Biochemist: The target is a CAP domain-containing protein from Streptomyces tubercidicus.

Target sequence: MNKACVEHGCAPLHRDPRLDKAARLHSQDMAAHSHYSHTSTNGKGPKERMEAQGYDDASGENVDAWPTTPQGAFDAWMHSSGHRAQILACRSKGTGIGVALGGKHRAYWTQDFGYK

Starting minibinder: MDFSPLTDEDVEKMSEKELKRYASDILTEIFGSPNARAAARAYAELKKYIKNPSIDSIRDLAKALLRIYKAAQ

Folding the sequences together gives this model.
Amino acid sequence: MNKACVEHGCAPLHRDPRLDKAARLHSQDMAAHSHYSHTSTNGKGPKERMEAQGYDDASGENVDAWPTTPQGAFDAWMHSSGHRAQILACRSKGTGIGVALGGKHRAYWTQDFGYK
Amino acid sequence: MDFSPLTDEDVEKMSEKELKRYASDILTEIFGSPNARAAARAYAELKKYIKNPSIDSIRDLAKALLRIYKAAQ
């Protein structure tokens, strides 16, 4: 994450425990319910999930689920190679990540971003 | 989270639910770190599990992730 951001001339992100918890809980919700969406099963969106952890400056979120990409098209999952992921990282200062195993897609990933 | 005190024997005793939660937590820690080599190794192991999920493959994944985590410390 931070290596790719610095290579594009953006400030590096810091991990924020509130964003980590929001991301981890959303990944767990997706895995527990086989529900791949930015919207949780209780109807909450990313901003509301981050606010629930005391973080009020949400800037965005990425989600992923495997193996909805059966050829492993996300072999760059760990390298943040998508343009959306780079845009979010560059506009943000804080980030959090969560992975959860389970559900029909077997692995679910959330990365949350914030302006603080 | 610090996984350093855990052993392969501890992992062998976990239920499938515990193994999934444990592996999820280690993956989160590895992928959230700046260590690109550890992340690449963890990704390769995760791909093995996703290809054939079972109690045996989740146990193998959890052990592999623990080794990758410890080597990265």

Structural biologist: Every structure and outcome here reflects a computed view of the interface, not a laboratory measurement.

Biochemist: The first mutant carries T28V in binder helix 2 and K51N in helix 3. How does it fare?

Structural biologist: The pair is predicted to be helpful and becomes the running best. T28 lay against target I97 and hydrogen-bonded to the V99 backbone. Valine gives up that bond but covers target I97, G98 and V99, a nonpolar stretch of strand that plausibly suits it. Position 51 loses a faint contact with target R106, and binder E29 gains a salt bridge to target R15. Neither edit can take sole credit.

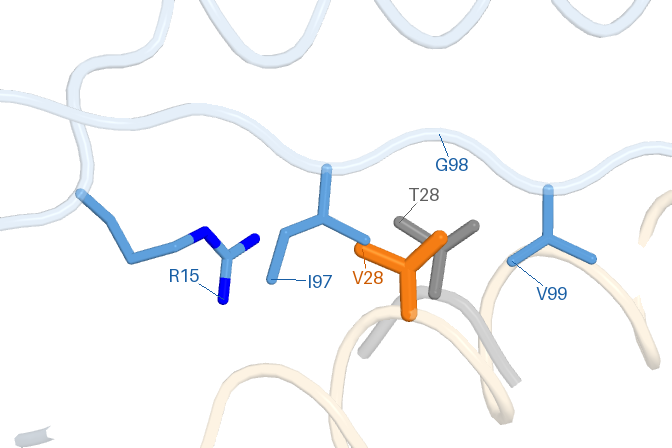
T28V beside target R15, I97, G98 and V99, with the old side chain gray, the new one orange and target residues blue. In every panel, a dashed line is a polar contact in that particular model; the discussion ignores those that don't recur across predictions.

Biochemist: What about I50L, in helix 3?

Structural biologist: That edit is predicted to be helpful, and it joins the running best. Leucine keeps isoleucine's contacts with target W66 and R106, including the backbone hydrogen bond to R106, and also reaches A107. Branching farther from the backbone probably fits this spot better, although binder Y43 loses touch with target W66.

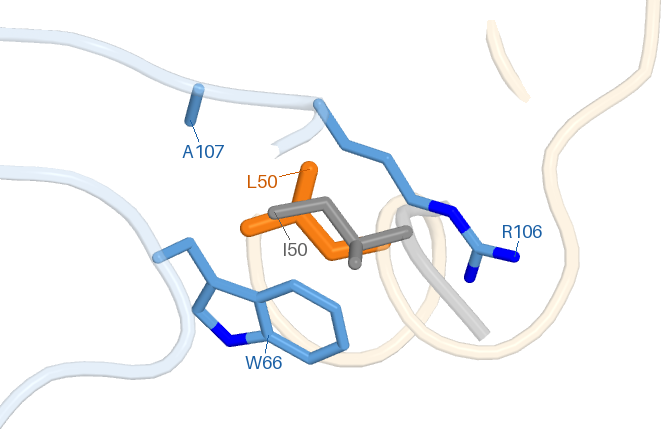
I50L with target W66, R106 and A107.

Biochemist: And L46Q, Y49H and L50A, all in helix 3?

Structural biologist: Together they are predicted to be very harmful, leaving no reliable placement for the binder. L46 rested on target F74, Y49 grazed L101, and L50 met W66, R106 and A107. Making the first two more polar and shortening the third probably strips away too much nonpolar surface.

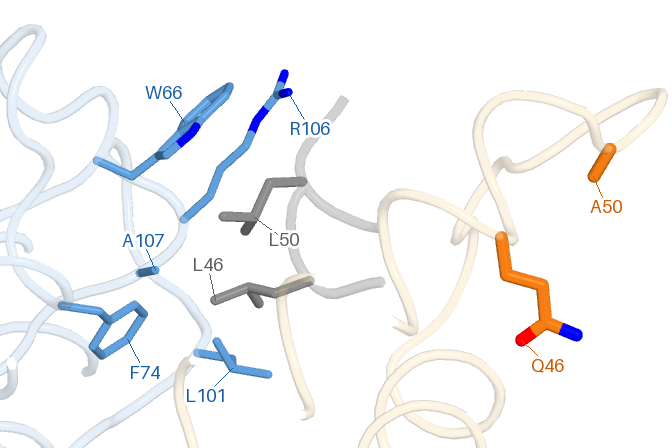
L50A and L46Q overlaid on the running best's pose, with target W66, F74, L101, R106 and A107.

Biochemist: What comes of L27Q in helix 2, S33V in the following loop, and N51M?

Structural biologist: This mutant is also predicted to be very harmful, and its binding mode is uncertain. L27 only brushed target V99, N51 brushed W66 and R106, and S33 had no lasting partner. Such light contacts don't explain the loss.

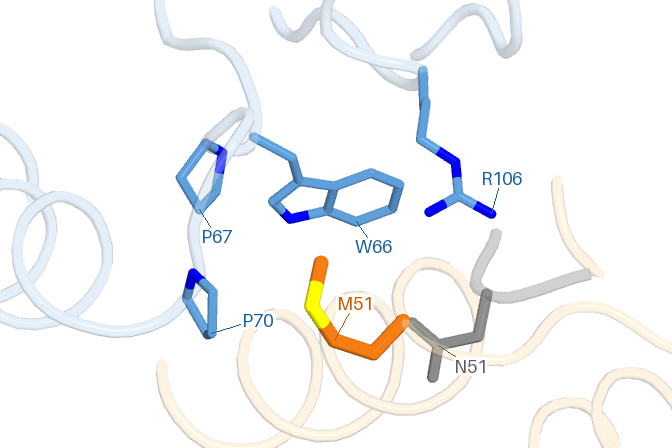
N51M with target W66, P67, P70 and R106.

Biochemist: Suppose the edits are V28L, F31L and L46M, across helices 2 and 3.

Structural biologist: They are predicted to do great harm. L28 covers the same target strand as valine, but residue 31 moves from target F74 to W77, and residue 46 from F74 to L101. Binder E29 also loses its salt bridge. All the new side chains are hydrophobic, so I infer that shape matters too.

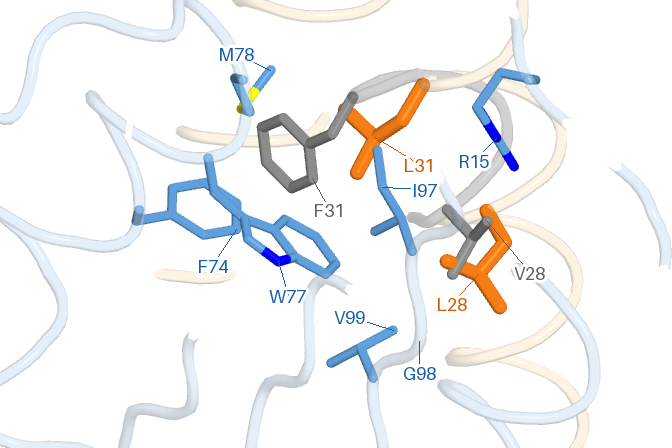
V28L and F31L with target R15, F74, W77, M78, I97, G98 and V99.

Biochemist: How about E29R in helix 2, L50F, and I58M in helix 4?

Structural biologist: The combination is predicted to be strongly harmful. E29R replaces the acidic partner of target R15 with another positive charge, ending the salt bridge. F50 keeps leucine's neighbors but loses the backbone hydrogen bond to target R106, while residue 58 still just skims L101. The binder repositions, and its F31 and P53 leave target F74 and R106, respectively.

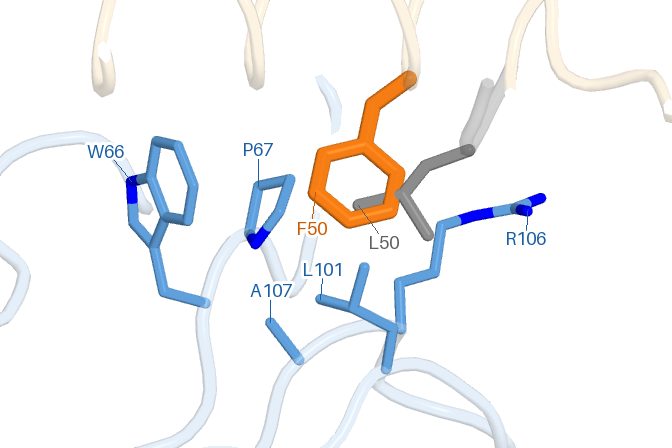
L50F with target W66, P67, L101, R106 and A107.

Biochemist: What do S24V and V28Y do in helix 2?

Structural biologist: They are predicted to be very harmful. Binder residue 24 trades target V99 for L101. Where valine covered target I97 through V99, Y28 hardly reaches I97, and the salt bridge to R15 disappears. The ring may be too large to lie between helix and strand.

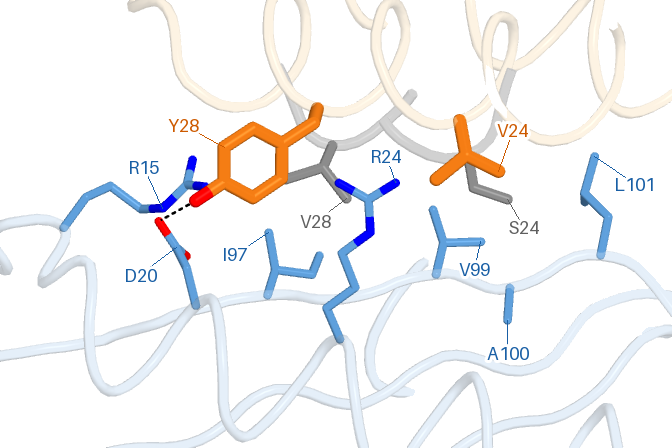
V28Y and S24V with target R15, D20, R24, I97, V99, A100 and L101.

Biochemist: And P53I, in the loop after helix 3?

Structural biologist: By itself, it is predicted to be severely harmful. Proline lay against target R106, whereas isoleucine finds no stable partner. The binder moves, and its L50 loses both target A107 and the hydrogen bond to R106. Proline's rigid ring may hold this end of the interface in place.

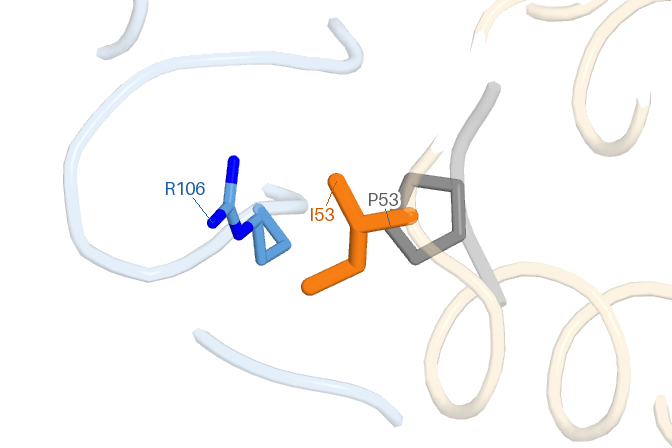
P53I with target R106.

Biochemist: What if R21T and S24I, in helix 2, come with P53D?

Structural biologist: That mutant is predicted to be very harmful. Threonine removes a positive charge near target R24, and I24 adds target L101 to serine's V99 contact. But binder V28 loses target G98, and D53 fails to engage R106 despite its opposite charge. That fits a need for proline, though the other edits may contribute.

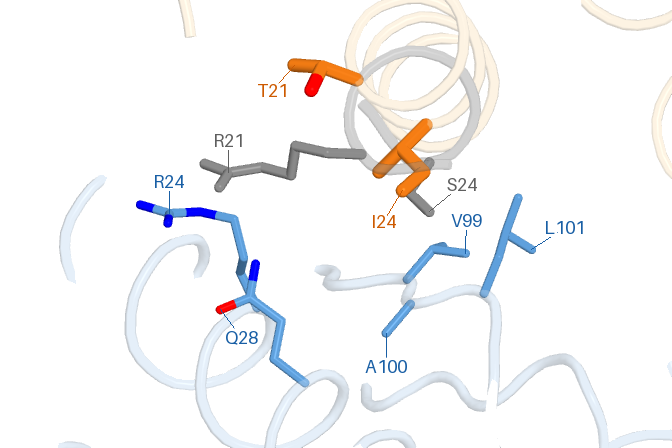
S24I and R21T with target R24, Q28, V99, A100 and L101.

Biochemist: What happens with A23D, in helix 2?

Structural biologist: This single edit is predicted to be highly harmful, and the binder gets no dependable placement. Alanine made only glancing contact with target L101. A charge may be costly beside that leucine, or may disturb the binder's own fold; so slight a contact can't settle it.

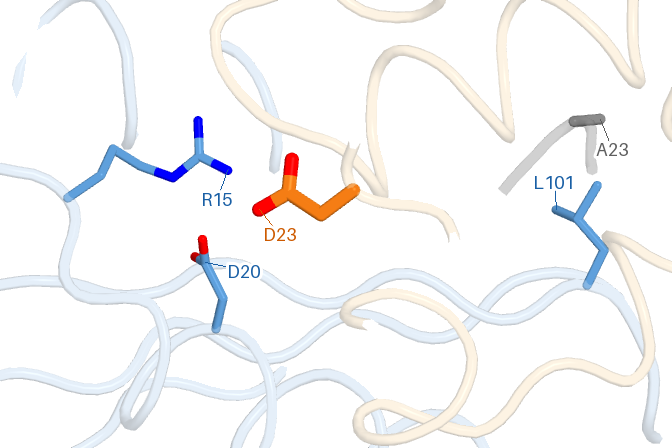
A23D overlaid on the running best's pose, with target R15, D20 and L101.

Biochemist: Take M1K at the N terminus, with R21W and F31V.

Structural biologist: These are predicted to be harmless, with no real gain, so the running best stands. Residue 1 loses faint contacts with target R15, D20 and R24. W21 grazes target Q28 and removes the charge repulsion with R24, which now forms a salt bridge with binder D25. Residue 31 switches from target F74 to W77. Gains and losses may cancel.

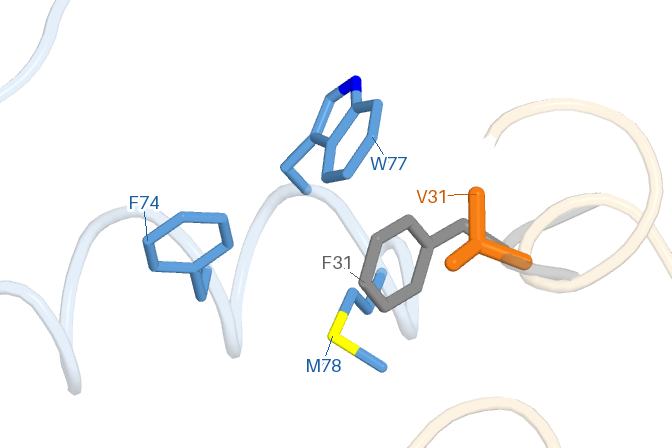
F31V with target F74, W77 and M78.

Biochemist: And A39R with Y43W, both in helix 3?

Structural biologist: The predicted effect is neutral, and neither is kept. Alanine had no regular partner, and R39 only brushes target H79. W43 retains tyrosine's contact with target F74 and adds packing and a hydrogen bond with Q71, while binder S24 loses target V99.

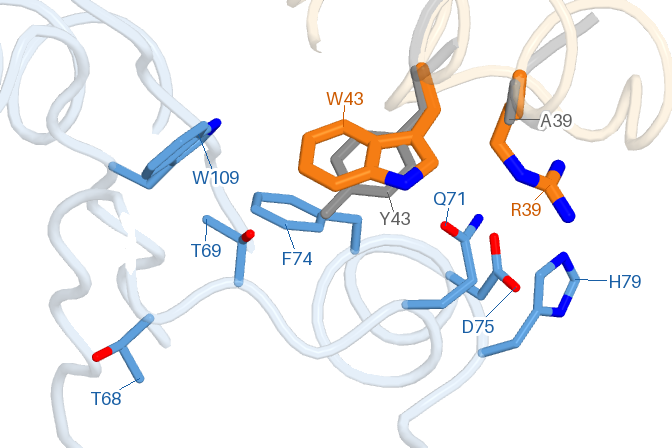
Y43W and A39R with target T68, T69, Q71, F74, D75, H79 and W109.

Biochemist: How do A36G and L50Y fare in that helix?

Structural biologist: They are predicted to be very harmful. Glycine loses alanine's light touch on target M78 and may loosen the helix. Y50 still meets target W66 and R106 and makes hydrogen bonds to the P67 and T68 backbone, but gives up A107 and the bond to R106. As with phenylalanine, an aromatic ring seems to fit less well than leucine, though neither appears alone.

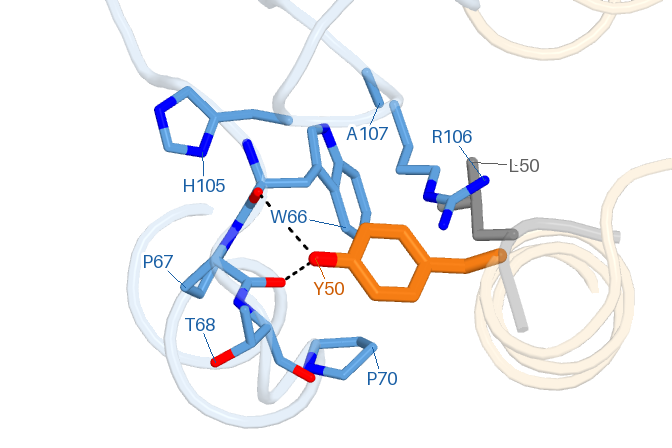
L50Y with target W66, P67, T68, P70, H105, R106 and A107.

Biochemist: What about A23I, L46Q and N51F?

Structural biologist: Here the prediction is great harm, with no trustworthy docked structure. A23 lightly touched target L101, N51 lightly touched W66 and R106, and L46 sat against F74. Both mutants containing L46Q lose their placement, which suggests that position should stay nonpolar, but doesn't isolate the cause.

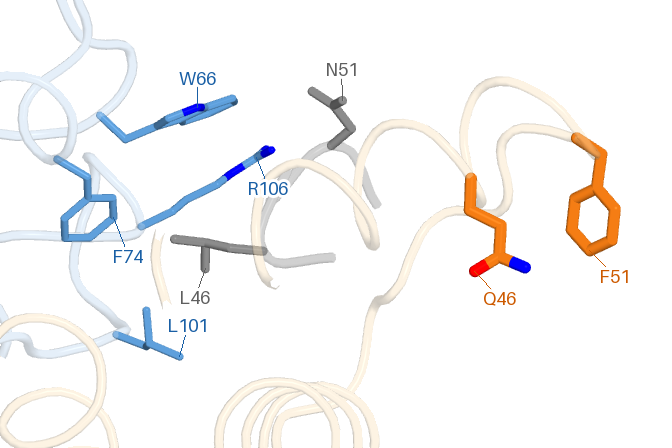
L46Q and N51F overlaid on the running best's pose, with target W66, F74, L101 and R106.

Biochemist: And S24L with P34L, in the loop after helix 2?

Structural biologist: The pair is predicted to be strongly harmful. L24 spreads from target V99 onto A100 and L101, and L34 reaches target N2 and L13, where proline had no partner. But the binder settles differently, its K20 leaving target L101 and its V28 leaving I97. The added bulk may displace helix 2.

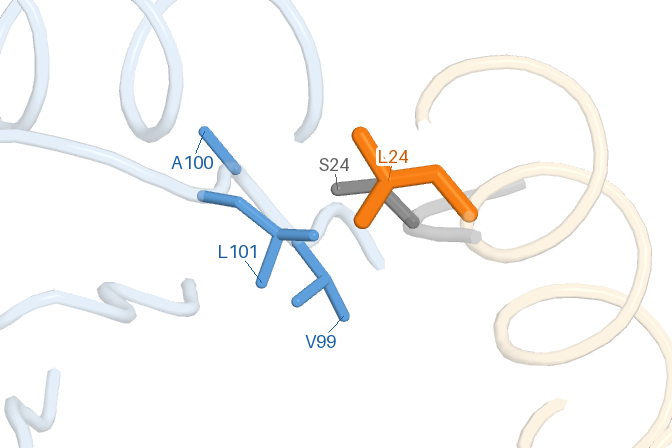
S24L with target V99, A100 and L101.

Biochemist: What do M1Q, S24A and Y43W give?

Structural biologist: They are predicted to be helpful, and all enter the running best. Q1 drops methionine's faint contacts, and A24 keeps serine's place against target V99. Where tyrosine met target F74, W43 now meets W66, F74, M78 and W109. That aromatic-rich patch should suit a broad indole ring. Still, Y43W brought no gain alongside A39R, so the benefit belongs to the combination.

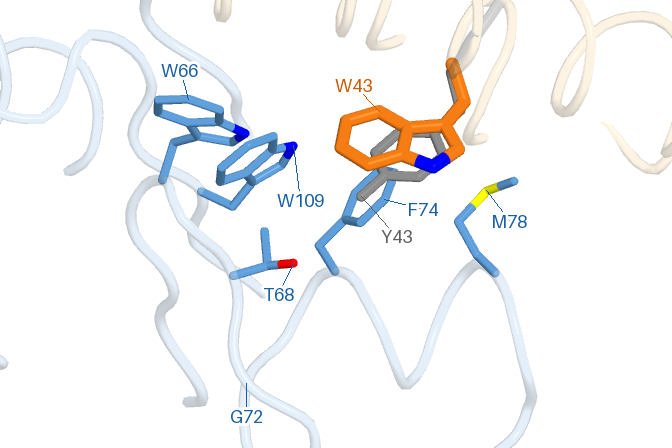
Y43W with target W66, T68, G72, F74, M78 and W109.

Biochemist: And F31I, with A40F in helix 3 and P53W?

Structural biologist: These are predicted to be harmful, though less drastically than the earlier losses. In the running best, F31 contacts target F74, W77 and M78; isoleucine leaves them for I97. F40 presses on target M78, which alanine only grazed, while binder A39 loses it. W53 keeps target R106 and adds G102. Losing the ring at 31 may contribute, although valine there was tolerated among other edits.

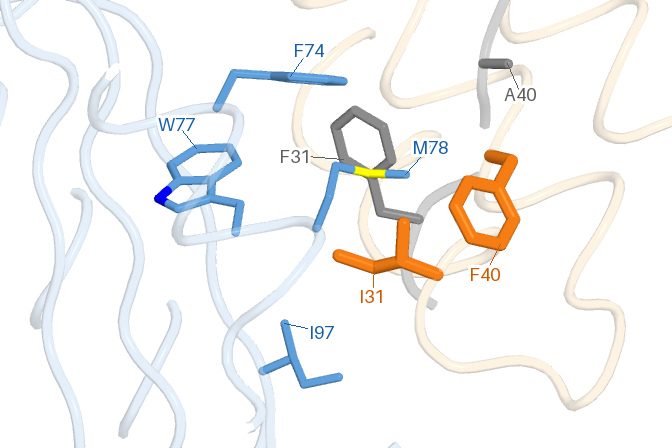
F31I and A40F with target F74, W77, M78 and I97.

Biochemist: Which design is best overall?

Structural biologist: The one carrying M1Q, S24A, T28V, Y43W, I50L and K51N. It is predicted to be far better than the start, with a confidently modelled interface.

Final sequence: QDFSPLTDEDVEKMSEKELKRYAADILVEIFGSPNARAAARAWAELKKYLNNPSIDSIRDLAKALLRIYKAAQ

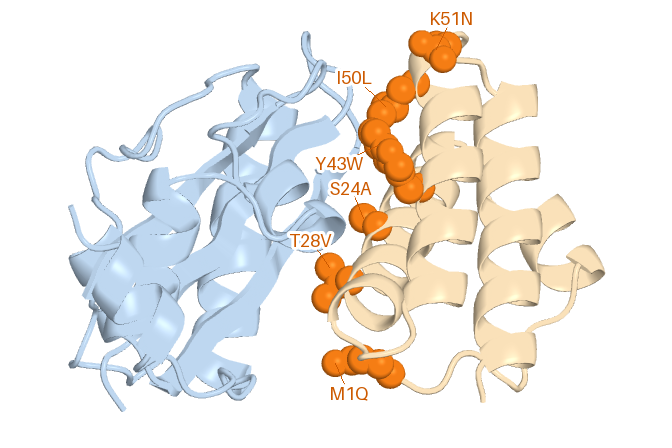
The whole final complex, with the target pale blue, the binder pale orange and side chains that differ from the start as orange spheres.

Biochemist: So what does this target want from a binder?

Structural biologist: The predictions favor well-fitted nonpolar side chains on two helices. In helix 2, they favor a small residue at 24 against target V99 and valine at 28 along target I97 to V99. Binder K20 rests on target L101, and an acidic residue at 29 pairs with target R15. Binder F31 and W43 cover the target's patch around F74 and M78, supported by A39, though position 31 has some latitude. Leucine at 50 fits target W66, R106 and A107, with proline at 53 also against R106.

The clearest things to avoid, from single edits, are aspartate at 23 and isoleucine in place of P53. Combined edits also argue against bulk at 24, tyrosine at 28, a positive charge at 29, glutamine at 46, and alanine or aromatic rings at 50. The predictions tend to disfavor new contacts that come at the cost of the binder's fit along the target strand or against R106.